Biochemist: The target is a transporter from Longibacter salinarum, or possibly one domain of it: MGDAGESSSDPLAESLAQAAEALSSRGTSDLGTLLSDMGPVLLDDEFVYLTVPDDPEEWPDALTQAEPIGTFREEEGESWIVARSVADEAEMTYDVVFRGITLSVHSSLTAIGFLAVLTFALSEQGIAVNVVSATYHDHLFVPKERVRETMAVLKGLQAGGSEIQKDVEQA

The starting design is a 76-residue minibinder: QSPEEQALEIAETLTSIFAGAIKSLMEAAEEEAEEEEETEEERERREERYERSLERMIEFAEAVALTYLRRVLEQQ

Predicted structure:
């Protein structure tokens, strides 16, 4: 009874707690530094999500030689994030086409509160974002039709971070 | 710095950051509008969406600041 998760089932409350935790432990100057150093890099490829066949011997050559940018094992099978051209060559179907963005700042420095601010800003623009947090970097996958807006949001957040750092240096 | 002053700084910092995001979006939208022959009506609706979005982002910034304040005061 002591762990009734009313607040834990509320995505907004969880985002607020994560942002507050980051700021209570590092302060607003650290957030400004992380944002100013974010360095979003748009990847060249277009990406799709696929579920690959269970038996690798039945894979088309395109899948056998593919280098997916990410994989995840699910109960339904293995999910790949892979270049759109691979899926097309393999004659596989997909729904949404994504563009990928790598955040140059190291993921160990981006604390959960940092990502909460980013994803909230994107959600306010109605942009669905898939976050892949890897060992060194966080990567964002957004519908390709929304990538121009996404990059604008990220660059705007980065500029805001730089303005915070200028204010600190002038003090 | 008091917890109240820290909370205010958090709200102001996040507000400034979100204003930067909206400013960048507006600049990008102006470039796209030139390319796609946006009507005046479409421009007004777009600008209203960004304004309302910024208002919600400011409310979020204030909520984060209040959450911070509440947590600090509960630890005392």
């Amino acid at each position: 009874m002591g762990d009734a998760g009313e607040s834990s089932s509320d995505p907004l409350a969880e985002s607020l707690a994560q942002a507050a935790e980051a700021l209570s432990s590092r302060g607003t100057s650290d957030l400004g530094t992380l944002l100013s150093d974010m360095g979003p890099v748009l990847l060249d490829d277009e990406f799709v999500y696929l579920t690959v066949p269970d038996d690798p011997e039945e894979w088309p050559d395109a899948l056998t030689q593919a280098e997916p940018i990410g994989t995840f094992r699910e109960e339904e099978g293995e999910s790949w994030i892979v270049a759109r051209s691979v899926a097309d060559e393999a004659e596989m179907t997909y729904d949404v086409v994504f563009r990928g963005i790598t955040l140059s700042v190291h993921s160990s420095l981006t604390a959960i509160g940092f990502l909460a601010v980013l994803t909230f800003a994107l959600s306010e623009q109605g942009i669905a974002v898939n976050v892949v947090s890897a060992t060194y970097h966080d990567h964002l996958f957004v519908p390709k039709e929304r990538v121009r807006e996404t990059m604008a949001v990220l660059k705007g957040l980065q500029a805001g971070g730089s303005e915070i750092q200028k204010d600190v240096e002038q003090a | 710095q008091s917890p109240e002053e820290q909370a205010l700084e958090i709200a102001e910092t996040l507000t400034s950051i979100f204003a930067g995001a909206i400013k960048s979006l507006m600049e990008a939208a102006e470039e796209e509008a030139e390319e796609e022959e946006e009507t005046e009506e479409e421009r007004e609706r777009r600008e209203e969406r960004y304004e309302r979005s910024l208002e919600r982002m400011i409310e979020f910034a204030e909520a984060v600041a209040l959450t911070y304040l509440r947590r600090v005061l509960e630890q005392q």

Where does it sit?

Structural biologist: Its two helices lie across a helical face of the target, with nonpolar residues such as L16, L31, F120 and V153 bordered by polar ones such as E124, Q125 and R148. All structures and binding effects here are computed predictions, not measurements. Numbered positions are the binder's, while names like L16 are the target's unless I say otherwise. Each candidate is compared with its parent, the best design so far.

Biochemist: Take L to Q at position 25, which touches Q125, E149 and V153, with E to L at position 31, which has no steady contact. Is that a predicted improvement or regression?

Structural biologist: A large regression. The glutamine hydrogen-bonds to the E149 backbone, and position 31 still has no partner. A polar amide may cover V153 poorly, but the substitutions aren't separated.

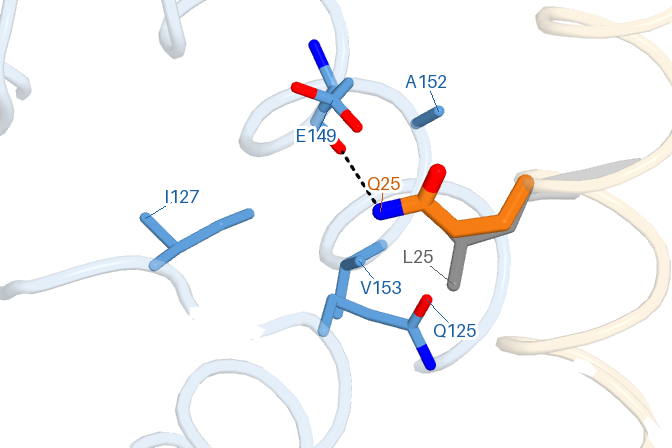
L to Q at position 25 (old side chain gray, new orange), with target residues including Q125, E149 and V153 in blue. The close-ups each come from a single predicted structure, whose polar contacts are dashed; the text goes by what most predictions agree on, which may be fewer bonds.

Biochemist: F to Y at position 60, which rests on L16 and F120: predicted gain, loss or wash?

Structural biologist: Gain, so this becomes the parent. The ring keeps both contacts, reaches L12 and hydrogen-bonds to S15. The added hydroxyl probably helps by finding a partner without sacrificing aromatic packing.

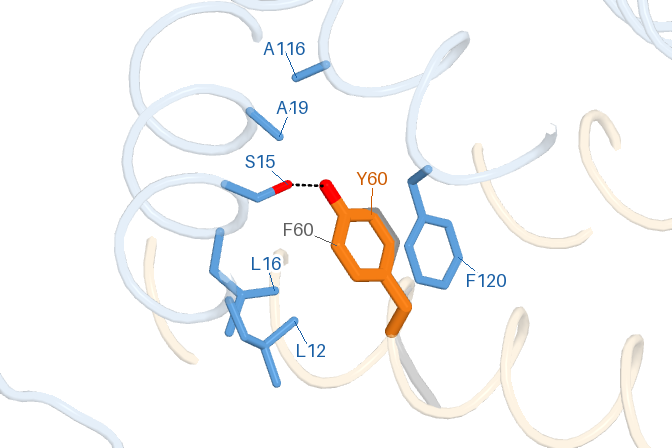
F to Y at position 60, with target L12, S15, L16 and F120.

Biochemist: With A to D at position 21, which touches L157, is the candidate predicted to bind less well?

Structural biologist: Yes, much less well. The aspartate meets V153 instead, and links to A121, Q125 and R148 disappear elsewhere. Stripping water from a charge in this nonpolar spot is probably costly.

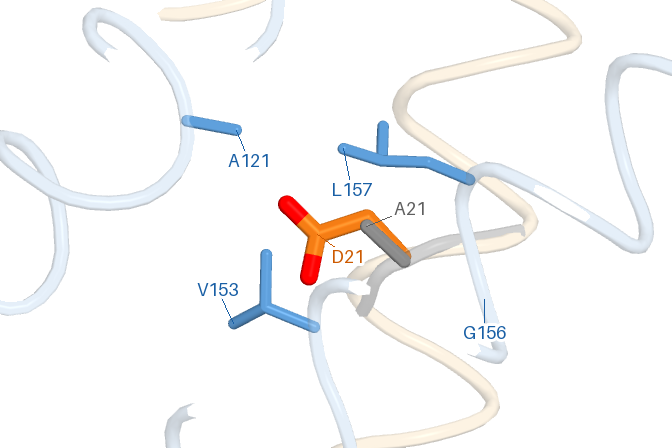
A to D at position 21, with target V153, G156 and L157.

Biochemist: Next is L to A at position 14, against L23, with S to Q at position 53, hydrogen-bonded to Q125. Does the prediction improve or regress?

Structural biologist: It regresses sharply. No reliable bound arrangement emerges, so contacts can't tell us which substitution is responsible.

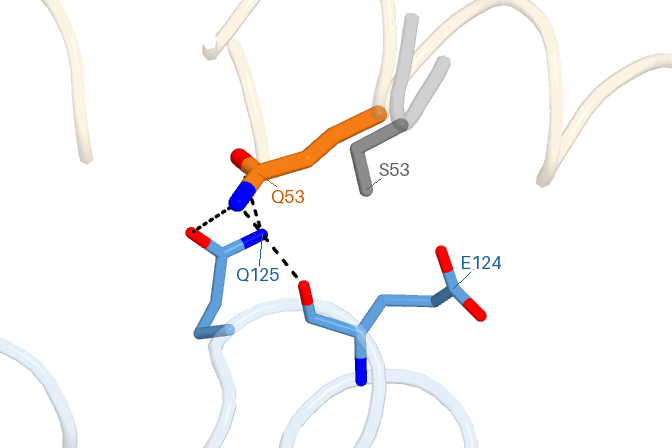
S to Q at position 53, with target E124 and Q125.

Biochemist: A quick check on A to V at position 63, which touches L16: expected gain, loss or wash?

Structural biologist: Loss. Valine only grazes A13, and contacts with V117, E124 and R148 drop away elsewhere. Branching so near the backbone may shift how the helix sits.

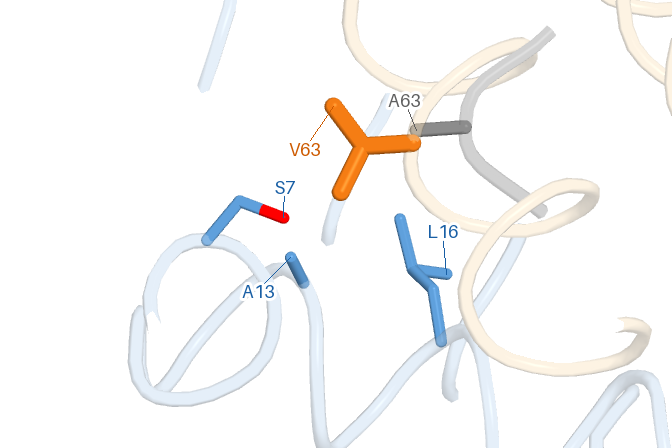
A to V at position 63, with target A13 and L16.

Biochemist: Consider A to T at position 28, which brushes A152, with V to Y at position 64, against L16, A19 and A20. Is predicted binding weaker?

Structural biologist: Yes, far weaker. Threonine reaches R148 and A152, and tyrosine keeps valine's partners, but position 60 loses its bond to S15. The ring may crowd its neighbours, though I can't exclude the threonine.

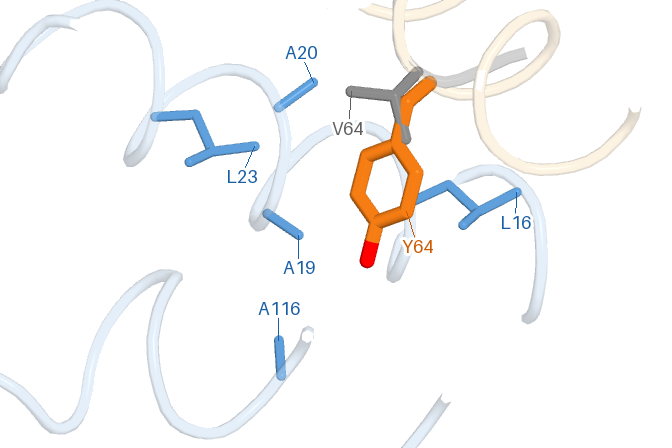
V to Y at position 64, with target L16, A19 and A20.

Biochemist: What about G to N at position 20, just skimming G156, with L to F at position 54, which has no steady contact? A modelled improvement or regression?

Structural biologist: An improvement, and both are carried forward. Asparagine lies against G160 and hydrogen-bonds to E163, while the phenylalanine makes no lasting target contact. The salt bridge to R148 moves from position 32 to 31. The new hydrogen bond is a plausible explanation, but neither substitution is isolated.

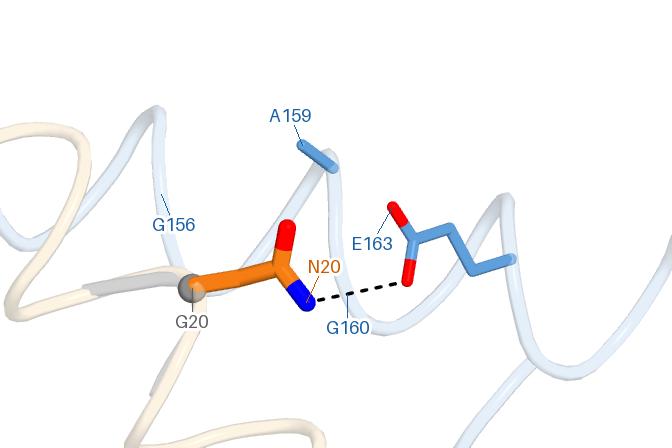
G to N at position 20, with target G156, G160 and E163.

Biochemist: V to D at position 64, on L16, A19 and A20: gain, loss or wash in the prediction?

Structural biologist: A heavy loss. Aspartate gives up those partners and touches L23 instead. This patch apparently favors a compact nonpolar group and offers nothing to offset a charge.

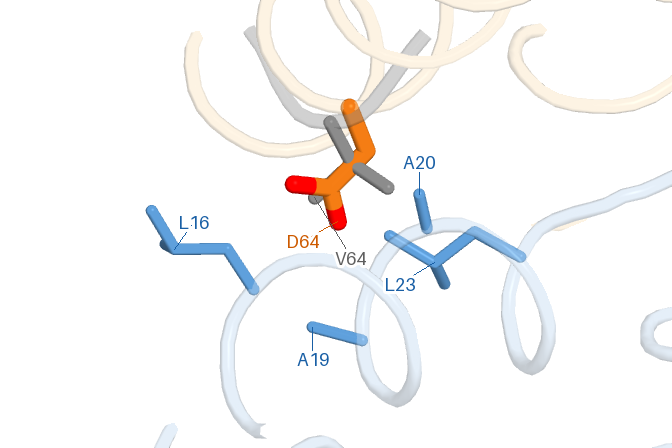
V to D at position 64, with target L16, A19, A20 and L23.

Biochemist: Now E to S at position 9, which touches and hydrogen-bonds to T28, with Y to T at position 50, which grazes Q125. Should we expect weaker binding?

Structural biologist: Yes, it's predicted to be weaker. Serine scarcely reaches T28, and threonine has no steady partner. Either shortening could be responsible.

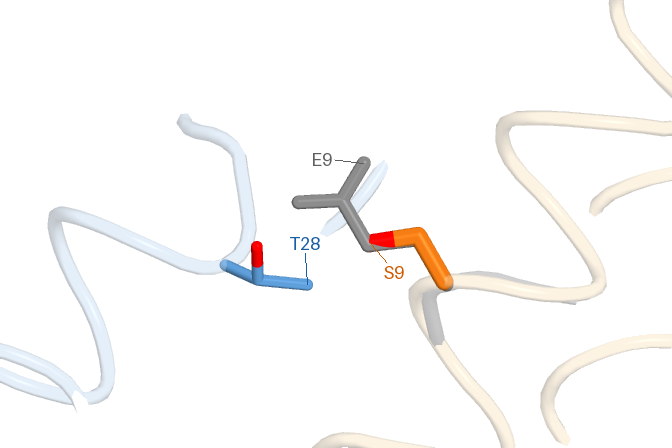
E to S at position 9, with target T28.

Biochemist: Then E to R at position 31, salt-bridged to R148, with Y to L at position 68, against S24. A predicted improvement or regression?

Structural biologist: A regression. Leucine still touches S24, but arginine can't pair with another positive charge. The lost bridge may matter, as may the lost ring.

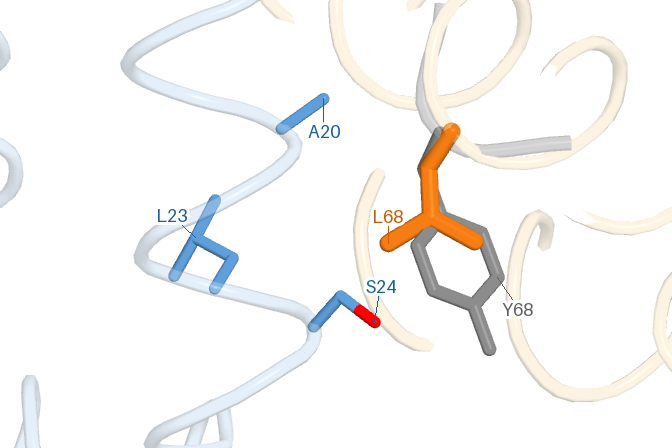
Y to L at position 68, with target A20, L23 and S24.

Biochemist: Take F to M at position 18, on V117, F120 and A121, with L to F at position 25, on Q125, E149 and V153. Computed gain, loss or wash?

Structural biologist: A large loss. Both keep their partners, yet position 24 loses its hydrogen bond to the A152 backbone, position 57 leaves F120, and the binder's E32 comes close to the like-charged E149. Either new shape might unsettle the fit.

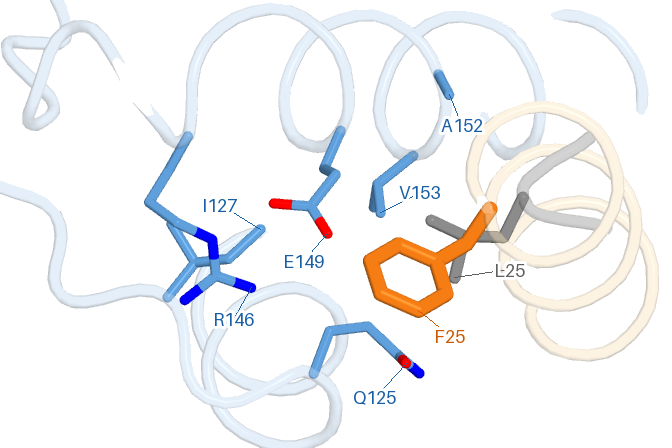
L to F at position 25, with target Q125, E149 and V153.

Biochemist: How about A to V at position 21, touching L157, with A to L at position 28, brushing R148 and A152? Does it bind less well in the prediction?

Structural biologist: No, better, and it becomes the parent. Valine spans V153, G156 and L157, while leucine lies along R148, E149 and A152. Position 16 also gains a hydrogen bond to E163, though position 31 loses its bridge. The larger nonpolar groups probably fill space the alanines left, but they share the credit.

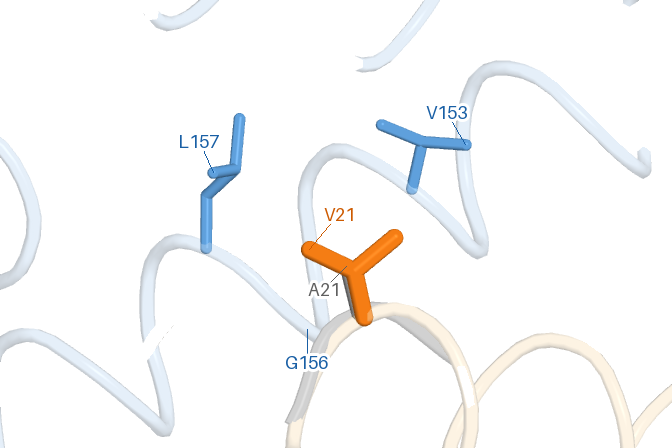
A to V at position 21, with target V153, G156 and L157.

Biochemist: L to Y at position 25 alone, where leucine meets Q125, E149 and V153: predicted improvement or regression?

Structural biologist: A regression, although tyrosine keeps those partners and hydrogen-bonds to E149. Every candidate replacing this leucine fares worse, suggesting that its nonpolar, branched shape matters more than an added bond.

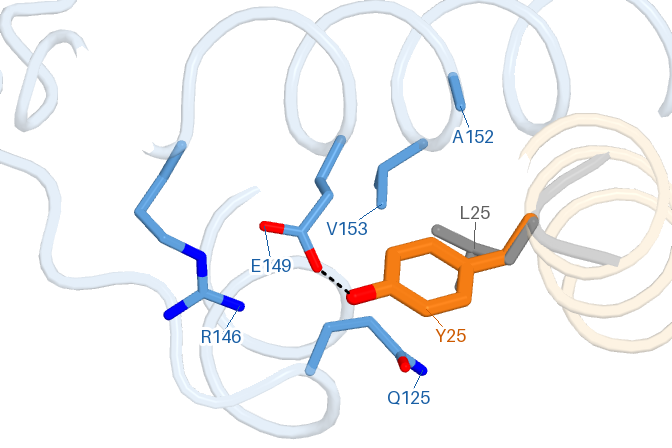
L to Y at position 25, with target Q125, E149 and V153.

Biochemist: L to M at position 28, along R148, E149 and A152, comes with R to Q at position 71, salt-bridged to E21. Expected gain, loss or wash?

Structural biologist: Wash, so the parent stays. Methionine covers the same residues, glutamine only brushes E21, and position 31 regains its bridge to R148. The E21 bridge looks dispensable, unless the changes offset each other.

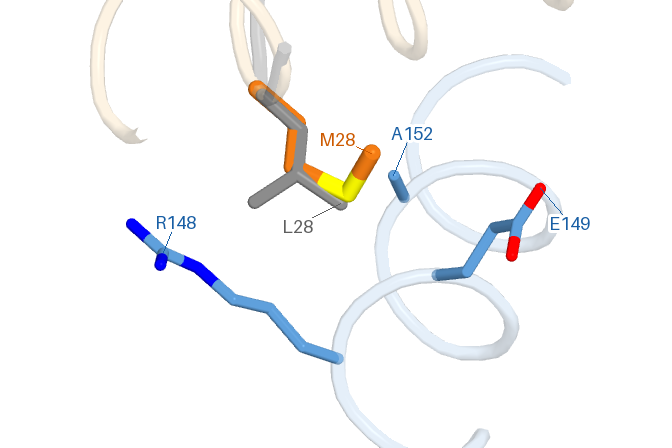
L to M at position 28, with target R148, E149 and A152.

Biochemist: With E to V at positions 32 and 35, both salt-bridged to R148, is modelled binding weaker?

Structural biologist: No, about the same. Position 32 now only grazes R148, and 35 loses touch. These bridges may be worth little because water competes for the charges.

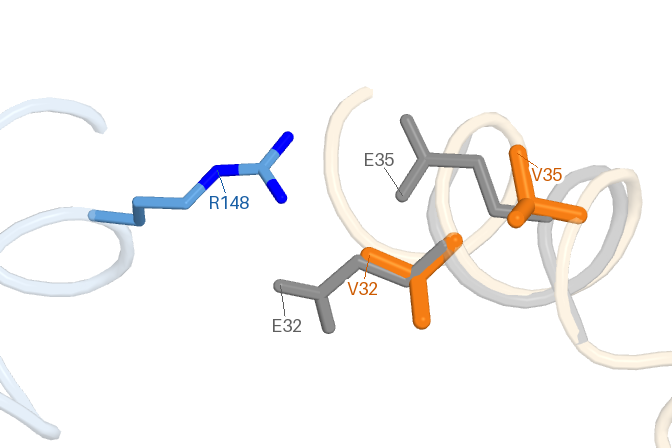
E to V at positions 32 and 35, with target R148.

Biochemist: Is A to R at position 63, against L16, a predicted improvement or regression?

Structural biologist: Neither; it's on par. Arginine keeps L16 and adds a salt bridge to D10. Since it's tolerated, valine's trouble here was probably shape rather than size.

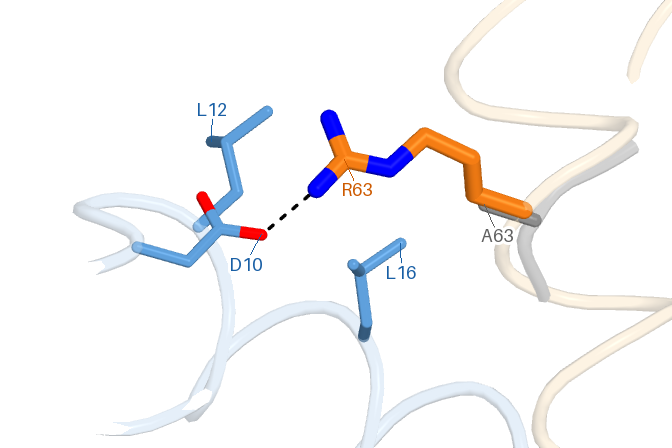
A to R at position 63, with target D10 and L16.

Biochemist: T to E at position 67, touching A20, with R to E at position 71, bridged to E21: computed gain, loss or wash?

Structural biologist: Wash. Position 67 still touches A20, and 71 now puts a negative charge near E21. That this is tolerated again suggests the pairing contributes little.

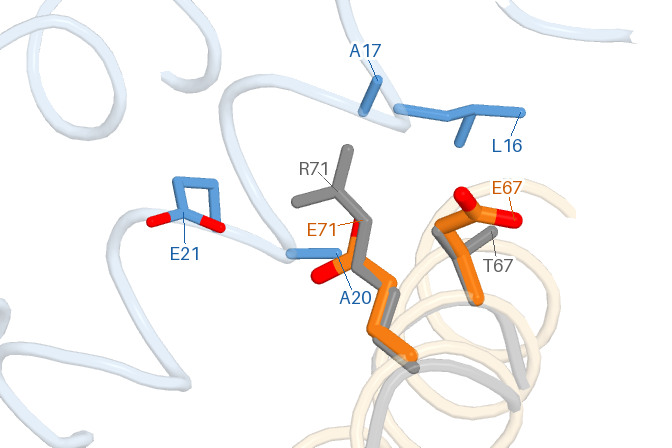
T to E at position 67 and R to E at position 71, with target A20 and E21.

Biochemist: Does I to Y at position 10, resting on L23, weaken predicted binding?

Structural biologist: No, it's about level. Tyrosine touches L23, S24 and T28 and hydrogen-bonds to the L23 backbone. The contacts don't explain why that brings no gain.

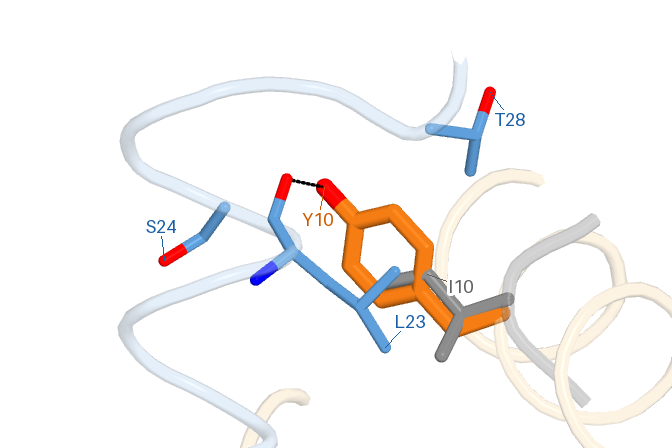
I to Y at position 10, with target L23, S24 and T28.

Biochemist: Which design is best overall?

Structural biologist: The one carrying tyrosine at 60, asparagine at 20, phenylalanine at 54, valine at 21 and leucine at 28. It has a confidently modelled interface and is predicted to bind far better than the start: QSPEEQALEIAETLTSIFANVIKSLMELAEEEAEEEEETEEERERREERYERSFERMIEYAEAVALTYLRRVLEQQ

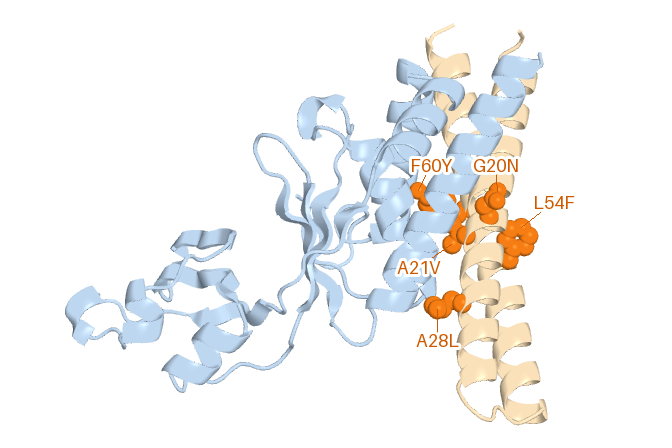
The final complex, with the target pale blue, the binder pale orange and side chains that differ from the start as orange spheres.

Biochemist: So what does this target want?

Structural biologist: The predictions favor well-fitted nonpolar side chains: valine at 21 and leucine at 25 around V153, leucine or methionine at 28 over A152, and valine at 64 by A19 and A20. The binder's I17, F18 and M57 supply further packing, though none is changed alone. Tyrosine suits position 60, joining packing with a bond to S15, and asparagine at 20 offers E163 a partner, although its benefit, like those at 21 and 28, comes from a paired change.

They disfavor aspartate at 21 or 64, valine at 63, and replacing leucine at 25. Paired results also advise caution with a ring at 64, shortening 9 or 50, and altering 14, 31, 53 or 68. Salt bridges from 32, 35, 63 and 71 appear optional, so the predictions put nonpolar fit ahead of extra charge pairs.